A tryptophan on a strand of CutA, the divalent-cation tolerance protein of Pseudomonadota, offers its broad aromatic ring at one end of the site considered here. The binder is a minibinder of 67 residues. All structures and binding effects are predicted by computation, and none comes from experiment.

Target sequence: MTASIIYVTVGDQKEAHLIASTIVEERLVSSVNIVDSVRSYYWWSSDVQQREEFLLIAKTRTTGVDAAIERIRAIHSYECPCIVSWPIGKGNKDYLEWIGRETEGTEMG

Starting binder sequence: PPRLKPKSELKRRFAALIAEEAGRSIRILKLLRDFTDFRAGRDPEYRDVFLDLKALAQRAIEAAEAQ

Computed backbone of the complex, before any changes:
Amino acid sequence: MTASIIYVTVGDQKEAHLIASTIVEERLVSSVNIVDSVRSYYWWSSDVQQREEFLLIAKTRTTGVDAAIERIRAIHSYECPCIVSWPIGKGNKDYLEWIGRETEGTEMG
Amino acid sequence: PPRLKPKSELKRRFAALIAEEAGRSIRILKLLRDFTDFRAGRDPEYRDVFLDLKALAQRAIEAAEAQ
């Protein structure tokens, strides 16, 4: 079992809580951290813009990443949201095993 | 990019989520109501879509609480 991080930015706190609660309750991810204030800089309409956003950091088994990303994309209000992932290299083995246990049912399909 | 989904797609996807959660999680329904209420006040172009979704979420909440 390999675990991965899913990194999501959202435009407001209520959406962050909606997405986090949905994907945890559906067992798509084991847990989500929400960072309440992230300053985002990006190109939009030929100009560099900035805004306050909210960051979700979710943990799940690597084999469940694609399903979690698709669910987040479906809920996310943005047409092209920032949703990316990367594998966890090393970590506390008991915690990594816990991630797998809490998301095991999502592979029964 | 911070562009919202088209109105019809937003309505379809959030209505589907409300329907899925109606038999499963009153907590998610309340988050959906709160989110749609907030966005109706923030995004004037999308106000009617979000108010329709808020009303739908509120009806699902009331049905779940009556059980």

The binder's N-terminal loop lies against the target's Trp44 and follows the target loop from His76 to Cys80. Binder helix 1 passes the target's Arg71 to Ile75, and helix 2 runs along target residues Asp12 to Glu25. Each design below carries edits to the binder and is compared with the parent sequence, meaning the best found up to that point.

Together, p.Leu4Ala and p.Lys5Glu are predicted to diminish binding sharply. In the parent sequence, Leu4 rests against the target's Ser77 and Tyr78, while Lys5 hydrogen-bonds to the backbone of target Arg73, His76, Ser77 and Tyr78. The variant cannot be placed reliably, so its contacts are unknown. Alanine offers less nonpolar surface and glutamate is a poor partner for backbone carbonyls, so either could be responsible. Both edits are discarded.

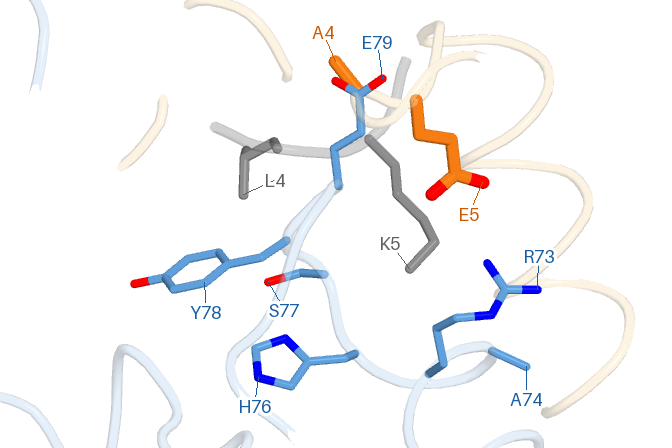
The p.Leu4Ala and p.Lys5Glu variant is laid onto the earlier pose near target Arg73 and His76 to Glu79, with old side chains gray, new ones orange and target residues blue. The close-ups each come from a single predicted structure, whose polar contacts are dashed; a bond that most other predictions lack is treated as absent in the text.

On its own, p.Phe38Asn is predicted to boost binding. Phe38, in helix 2, lies against the target's Asp12 and Lys14. Asparagine keeps the Lys14 contact and adds a hydrogen bond to Asp12, suggesting that a small polar group suits this charged patch better than an aromatic ring. The gain comes even though binder Arg39 loses its salt bridges to target Asp12 and Glu15. This design becomes the parent sequence.

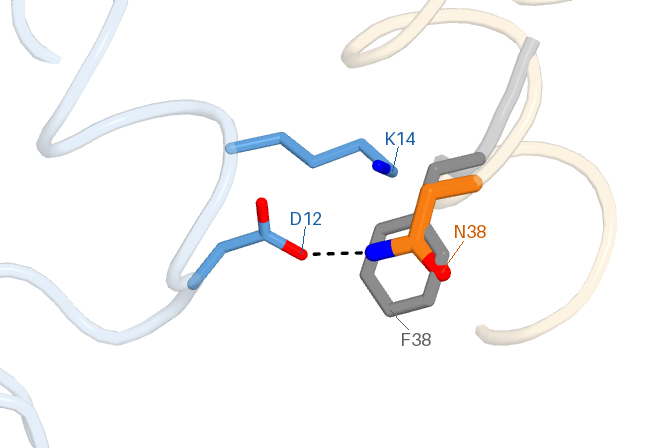
The p.Phe38Asn edit is shown with target Asp12 and Lys14.

Combining p.Pro2Leu with p.Asn38Val is predicted to diminish binding greatly. Pro2 nestles among the target's Tyr42, Trp44, Arg51 and Tyr78, and Asn38 bonds to target Asp12. No dependable pose emerges for the variant. Leucine lacks proline's backbone restraint and valine cannot form a side-chain hydrogen bond, but their effects cannot be separated. Neither is kept.

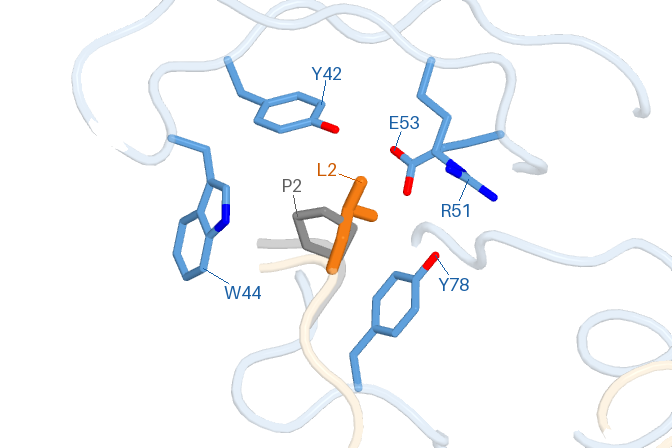
The p.Pro2Leu edit is shown near target Tyr42, Trp44, Arg51 and Tyr78.

The helix 2 pair p.Leu32Ile and p.Arg39Gln is predicted to boost binding. Isoleucine touches the target's Leu18 as leucine does. Arg39, by now merely resting against target Asp12, gives way to a glutamine that only grazes it. Elsewhere, binder Asp34 gains a salt bridge to target Lys14, and binder Leu17 and Phe35 reach target Leu18 and Ser77, respectively. The benefit may come from this resettling, though neither edit can be credited alone. Both enter the parent sequence.

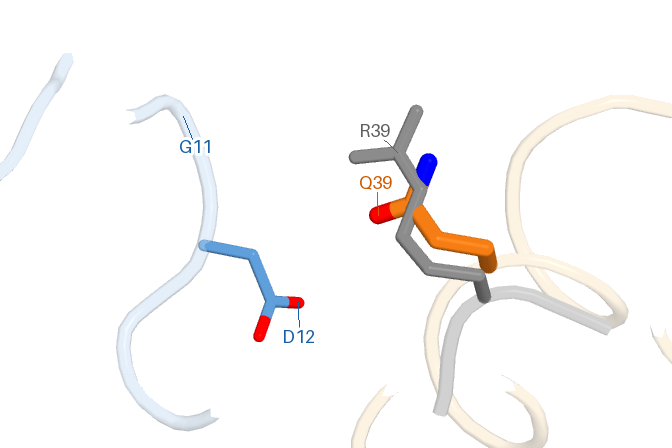
The p.Arg39Gln edit is shown beside target Gly11 and Asp12.

A large drop in binding is predicted for p.Arg3Met with p.Leu4Gln. Methionine preserves Arg3's contact with target Trp44 and its main-chain hydrogen bond to target Glu79. Glutamine, however, only brushes target Ser77, where leucine sits firmly, and binder Pro2 parts from Trp44. The N-terminal loop appears less well seated, and the parent sequence stands.

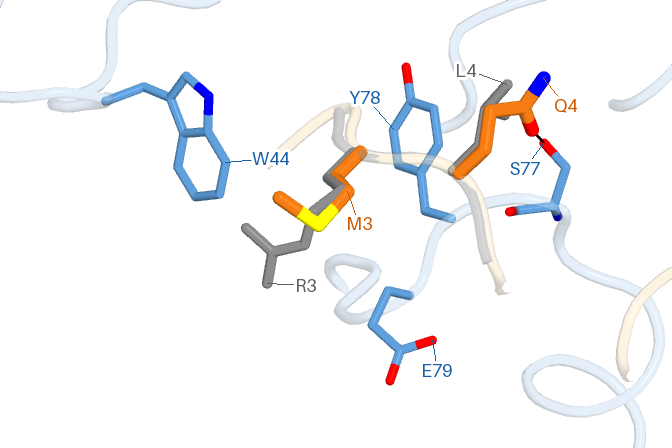
The p.Arg3Met and p.Leu4Gln edits are shown with target Trp44 and Ser77 to Glu79.

The design carrying p.Pro1Arg and p.Leu4Ser is predicted to diminish binding severely. Pro1 lies against the target's Trp44 and Cys80, whereas arginine makes a backbone hydrogen bond to target Tyr42 instead. Serine scarcely reaches target Ser77, and binder Pro2 loses target Trp44 and Arg51. Alanine, glutamine and serine at position 4 all accompany large losses, which suggests a need for nonpolar bulk, although each comes with a second edit. These edits are dropped.

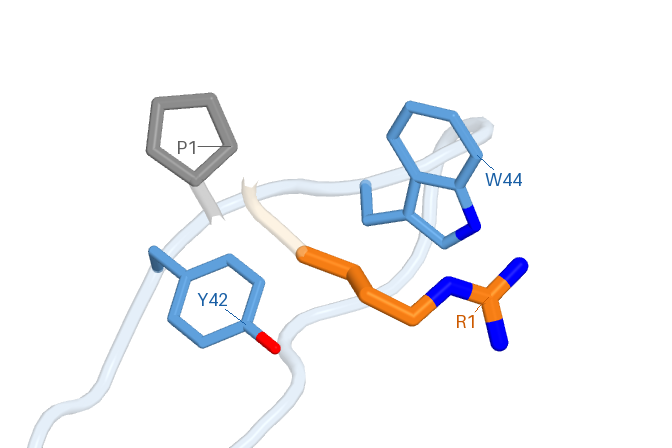
The p.Pro1Arg edit is shown near target Tyr42 and Trp44, with the old binder laid onto the new pose.

Introducing p.Glu20Tyr and p.Arg42Glu is predicted to diminish binding. Tyrosine in helix 1 touches the target's Glu26 but gives up Glu20's salt bridge to target Arg71. In helix 2, Arg42 bonds to the backbone of target Gly11 and pairs with target Asp12, whereas glutamate brings a like charge close to Asp12. Lost charge pairing is a plausible cause, and neither edit is retained.

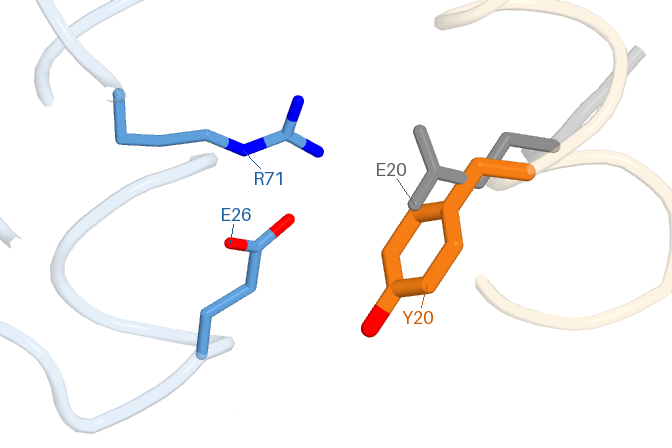
The p.Glu20Tyr edit is shown with target Glu26 and Arg71.

With p.Pro2Phe and p.Lys5Met, binding is predicted to diminish. Phenylalanine reaches the target's Ser40 and Glu53 but leaves Trp44. Methionine keeps the main-chain bond to target Ser77, yet lacks the amino group to reproduce lysine's bonds to the backbone of target Arg73, His76 and Tyr78. The added contacts seem not to repay those lost, and the parent sequence is unchanged.

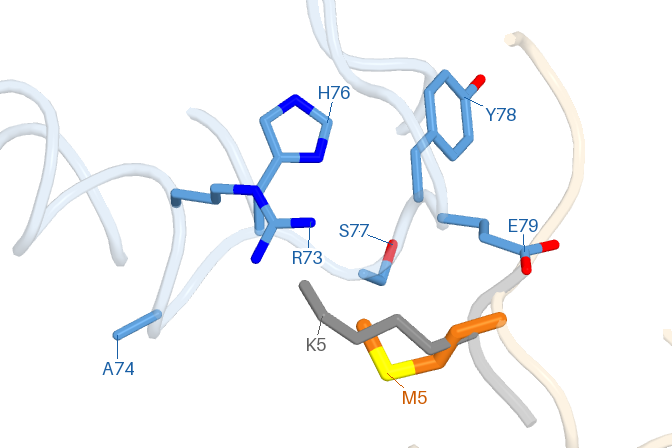
The p.Lys5Met edit is shown against target Arg73, Ala74 and His76 to Glu79.

Pairing p.Leu10Asn with p.Ile28Met is predicted to diminish binding drastically. Leu10 in helix 1 touches the target's Ser77, and Ile28 in helix 2 sits against target Ser21, Thr22 and Glu25. The variant's placement is too uncertain to interpret. A polar residue at 10 or a more flexible one at 28 might disturb the fit, and both are set aside.

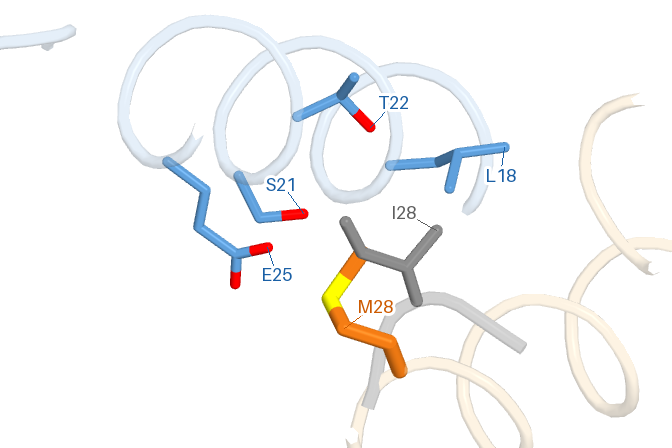
The p.Ile28Met edit is shown near target Leu18, Ser21, Thr22 and Glu25.

The edits p.Leu31Ile and p.Arg42Glu are predicted to diminish binding. Isoleucine in helix 2 retains leucine's contacts with the target's His17 and Leu18, but Glu42 finds no lasting partner, forfeiting arginine's bonds to target Gly11 and Asp12. Glutamate at 42 again accompanies a loss, consistent with a useful role for arginine, though the isoleucine may contribute. Neither edit is adopted.

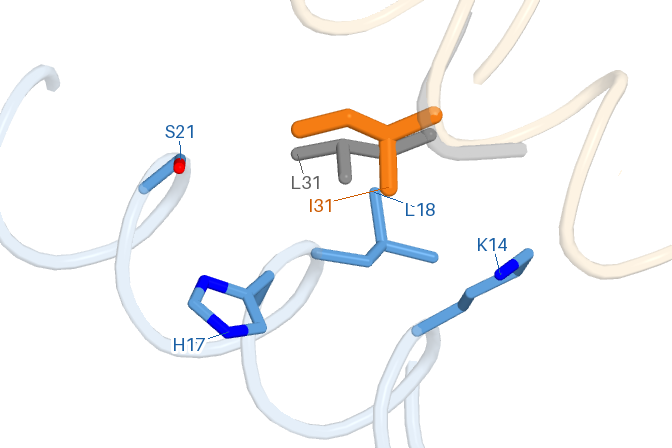
The p.Leu31Ile edit is shown with target Lys14, His17, Leu18 and Ser21.

In helix 1, p.Phe14Tyr and p.Glu21Trp are together predicted to boost binding. Phe14 makes only glancing contact with the target's Leu18 and Ile75, whereas tyrosine leans on Ile75 and hydrogen-bonds to its backbone. Glu21 sits near the like-charged target Glu26, and tryptophan replaces that pairing with a ring spread over target Thr22, Glu25 and Glu26. Either change could outweigh the salt bridge lost between binder Arg24 and Glu26. Both join the parent sequence.

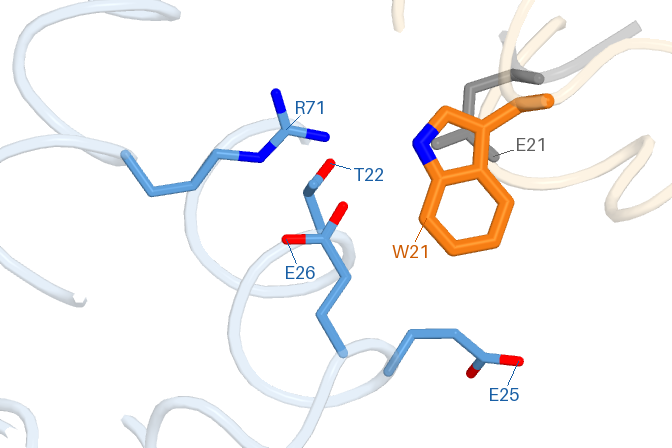
The p.Glu21Trp edit is shown with target Thr22, Glu25, Glu26 and Arg71.

Predicted binding is essentially unchanged by p.Ile26Val and p.Asp34Glu, both in helix 2. Neither residue at 26 engages the target consistently, and glutamate at 34 keeps aspartate's salt bridge to target Lys14, whose flexible side chain probably accommodates either length. The edits are not carried forward.

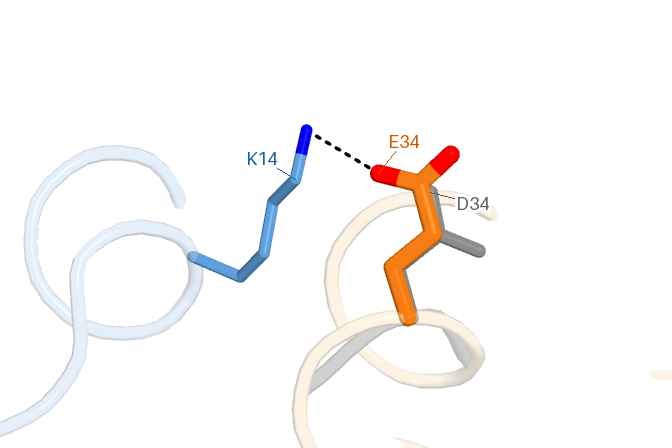
The p.Asp34Glu edit is shown beside target Lys14.

The combination of p.Pro2Ile and p.Arg13Glu is predicted to diminish binding. Of proline's target partners, isoleucine keeps only Tyr78, losing Tyr42, Trp44 and Arg51. Glutamate in helix 1 still touches target Ala74 and removes a like-charge approach to target Arg73, which should be harmless or helpful. The poorer fit at position 2 is thus the likelier cause. The parent sequence stays.

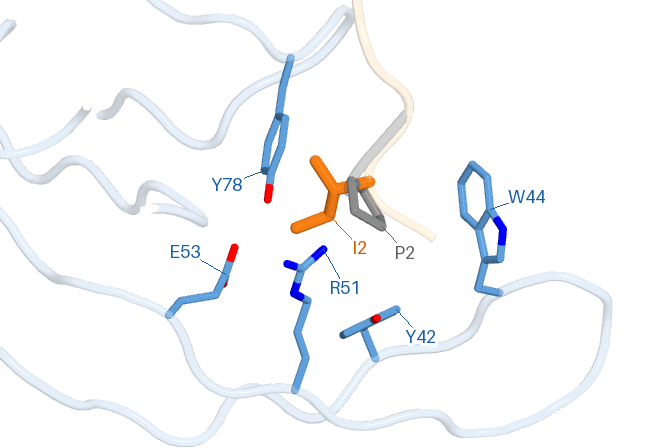
The p.Pro2Ile edit is shown near target Tyr42, Trp44, Arg51 and Tyr78.

Applying p.Arg3Tyr and p.Leu17Lys is predicted to diminish binding markedly. Tyrosine maintains the contacts with target Trp44 and Glu79. Lysine in helix 1 keeps leucine's contact with target Leu18 and adds Ile75, but carries a positive charge into this nonpolar patch and close to target Arg71. Binder Trp21 also loses target Thr22 and Glu25. The misplaced charge may be costly, though tyrosine cannot be cleared, and both edits are discarded.

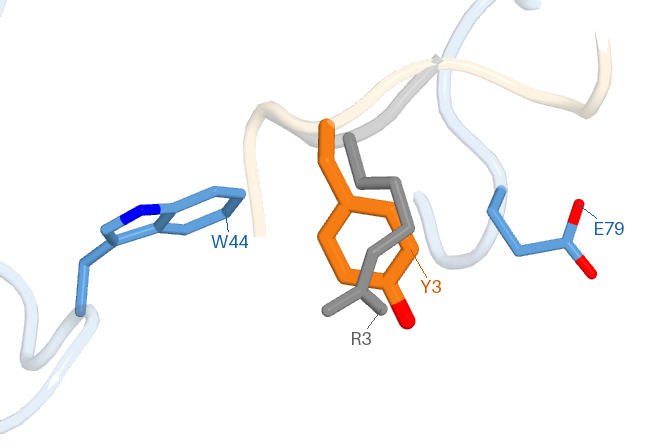
The p.Arg3Tyr edit is shown with target Trp44 and Glu79.

For p.Glu9Arg with p.Leu31Phe, the prediction is diminished binding. Arginine gives position 9 in helix 1, previously without a stable partner, a salt bridge to target Glu79. Phenylalanine keeps target His17 and Leu18 and adds Ser21. These apparent gains do not explain the outcome, and neither edit is kept.

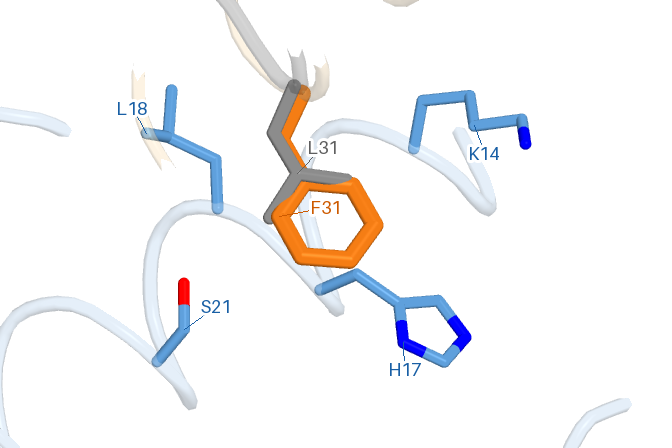
The p.Leu31Phe edit is shown with target Lys14, His17, Leu18 and Ser21.

The edits p.Arg3His and p.Glu9Pro are predicted to diminish binding steeply, and the variant has no trustworthy pose. Histidine replaces the arginine lying against target Trp44. Glu9 has no consistent target partner, but proline there could distort helix 1. Every replacement of Arg3 accompanies a large loss, so its side chain may matter more than its contacts reveal, although none is tested alone. The parent sequence is retained.

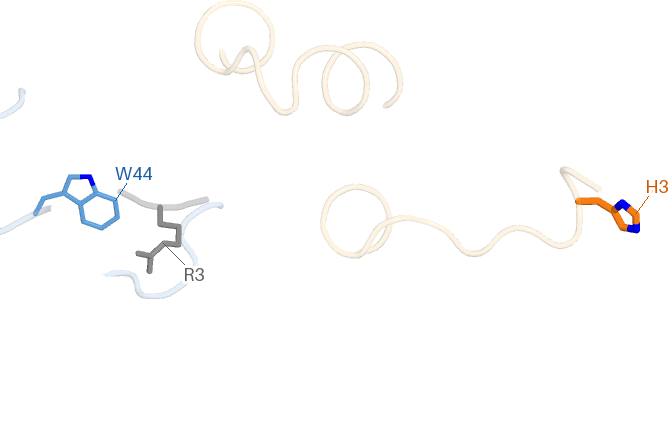
The p.Arg3His edit is shown near target Trp44, with the variant laid onto the earlier pose.

Little change in binding is predicted for p.Trp21Phe with p.Asn38Asp. Phenylalanine keeps only target Thr22 among tryptophan's partners, and aspartate trades the hydrogen bond to target Asp12 for a like-charge approach. The contacts do not explain this tolerance, but it suggests that neither the full tryptophan ring nor that bond is essential. The earlier gains may owe more to removing Glu21 and Phe38. The parent sequence stands.

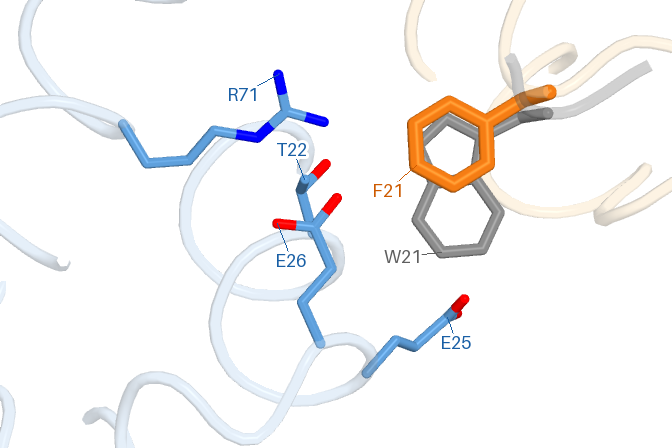
The p.Trp21Phe edit is shown with target Thr22, Glu25, Glu26 and Arg71.

The best design overall carries p.Phe14Tyr, p.Glu21Trp, p.Leu32Ile, p.Phe38Asn and p.Arg39Gln. It is predicted to bind far better than the starting binder, with a confidently modelled interface.

Final binder sequence: PPRLKPKSELKRRYAALIAEWAGRSIRILKLIRDFTDNQAGRDPEYRDVFLDLKALAQRAIEAAEAQ

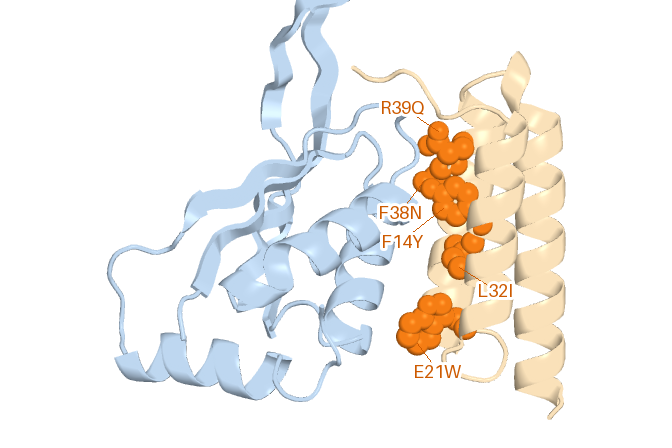
The whole final complex is shown with the target pale blue, the binder pale orange and the side chains that differ from the start as orange spheres.

The predictions favor an intact N-terminal loop on the binder: Pro1, Pro2 and Arg3 around the target's Trp44, a nonpolar Leu4 against target Ser77, and Lys5 donating hydrogen bonds to the neighboring target backbone. Every design altering this loop fares worse, albeit always with paired edits. Along the binder's helices, they favor aliphatic side chains at 10, 17, 28, 31 and 32, several of them around target Leu18, with tyrosine at 14 bonding to target Ile75 and an aromatic residue at 21 over target Thr22.

At the charged margins, the predictions favor acidic binder residues at 20 and 34, facing target Arg71 and Lys14. Near target Asp12, they favor a small polar residue at 38, glutamine at 39 and arginine at 42. They argue against shrinking Leu4, replacing Pro2, or placing a positive charge at 17 or a negative one at 5 or 42, and they show that added contacts alone need not improve a design.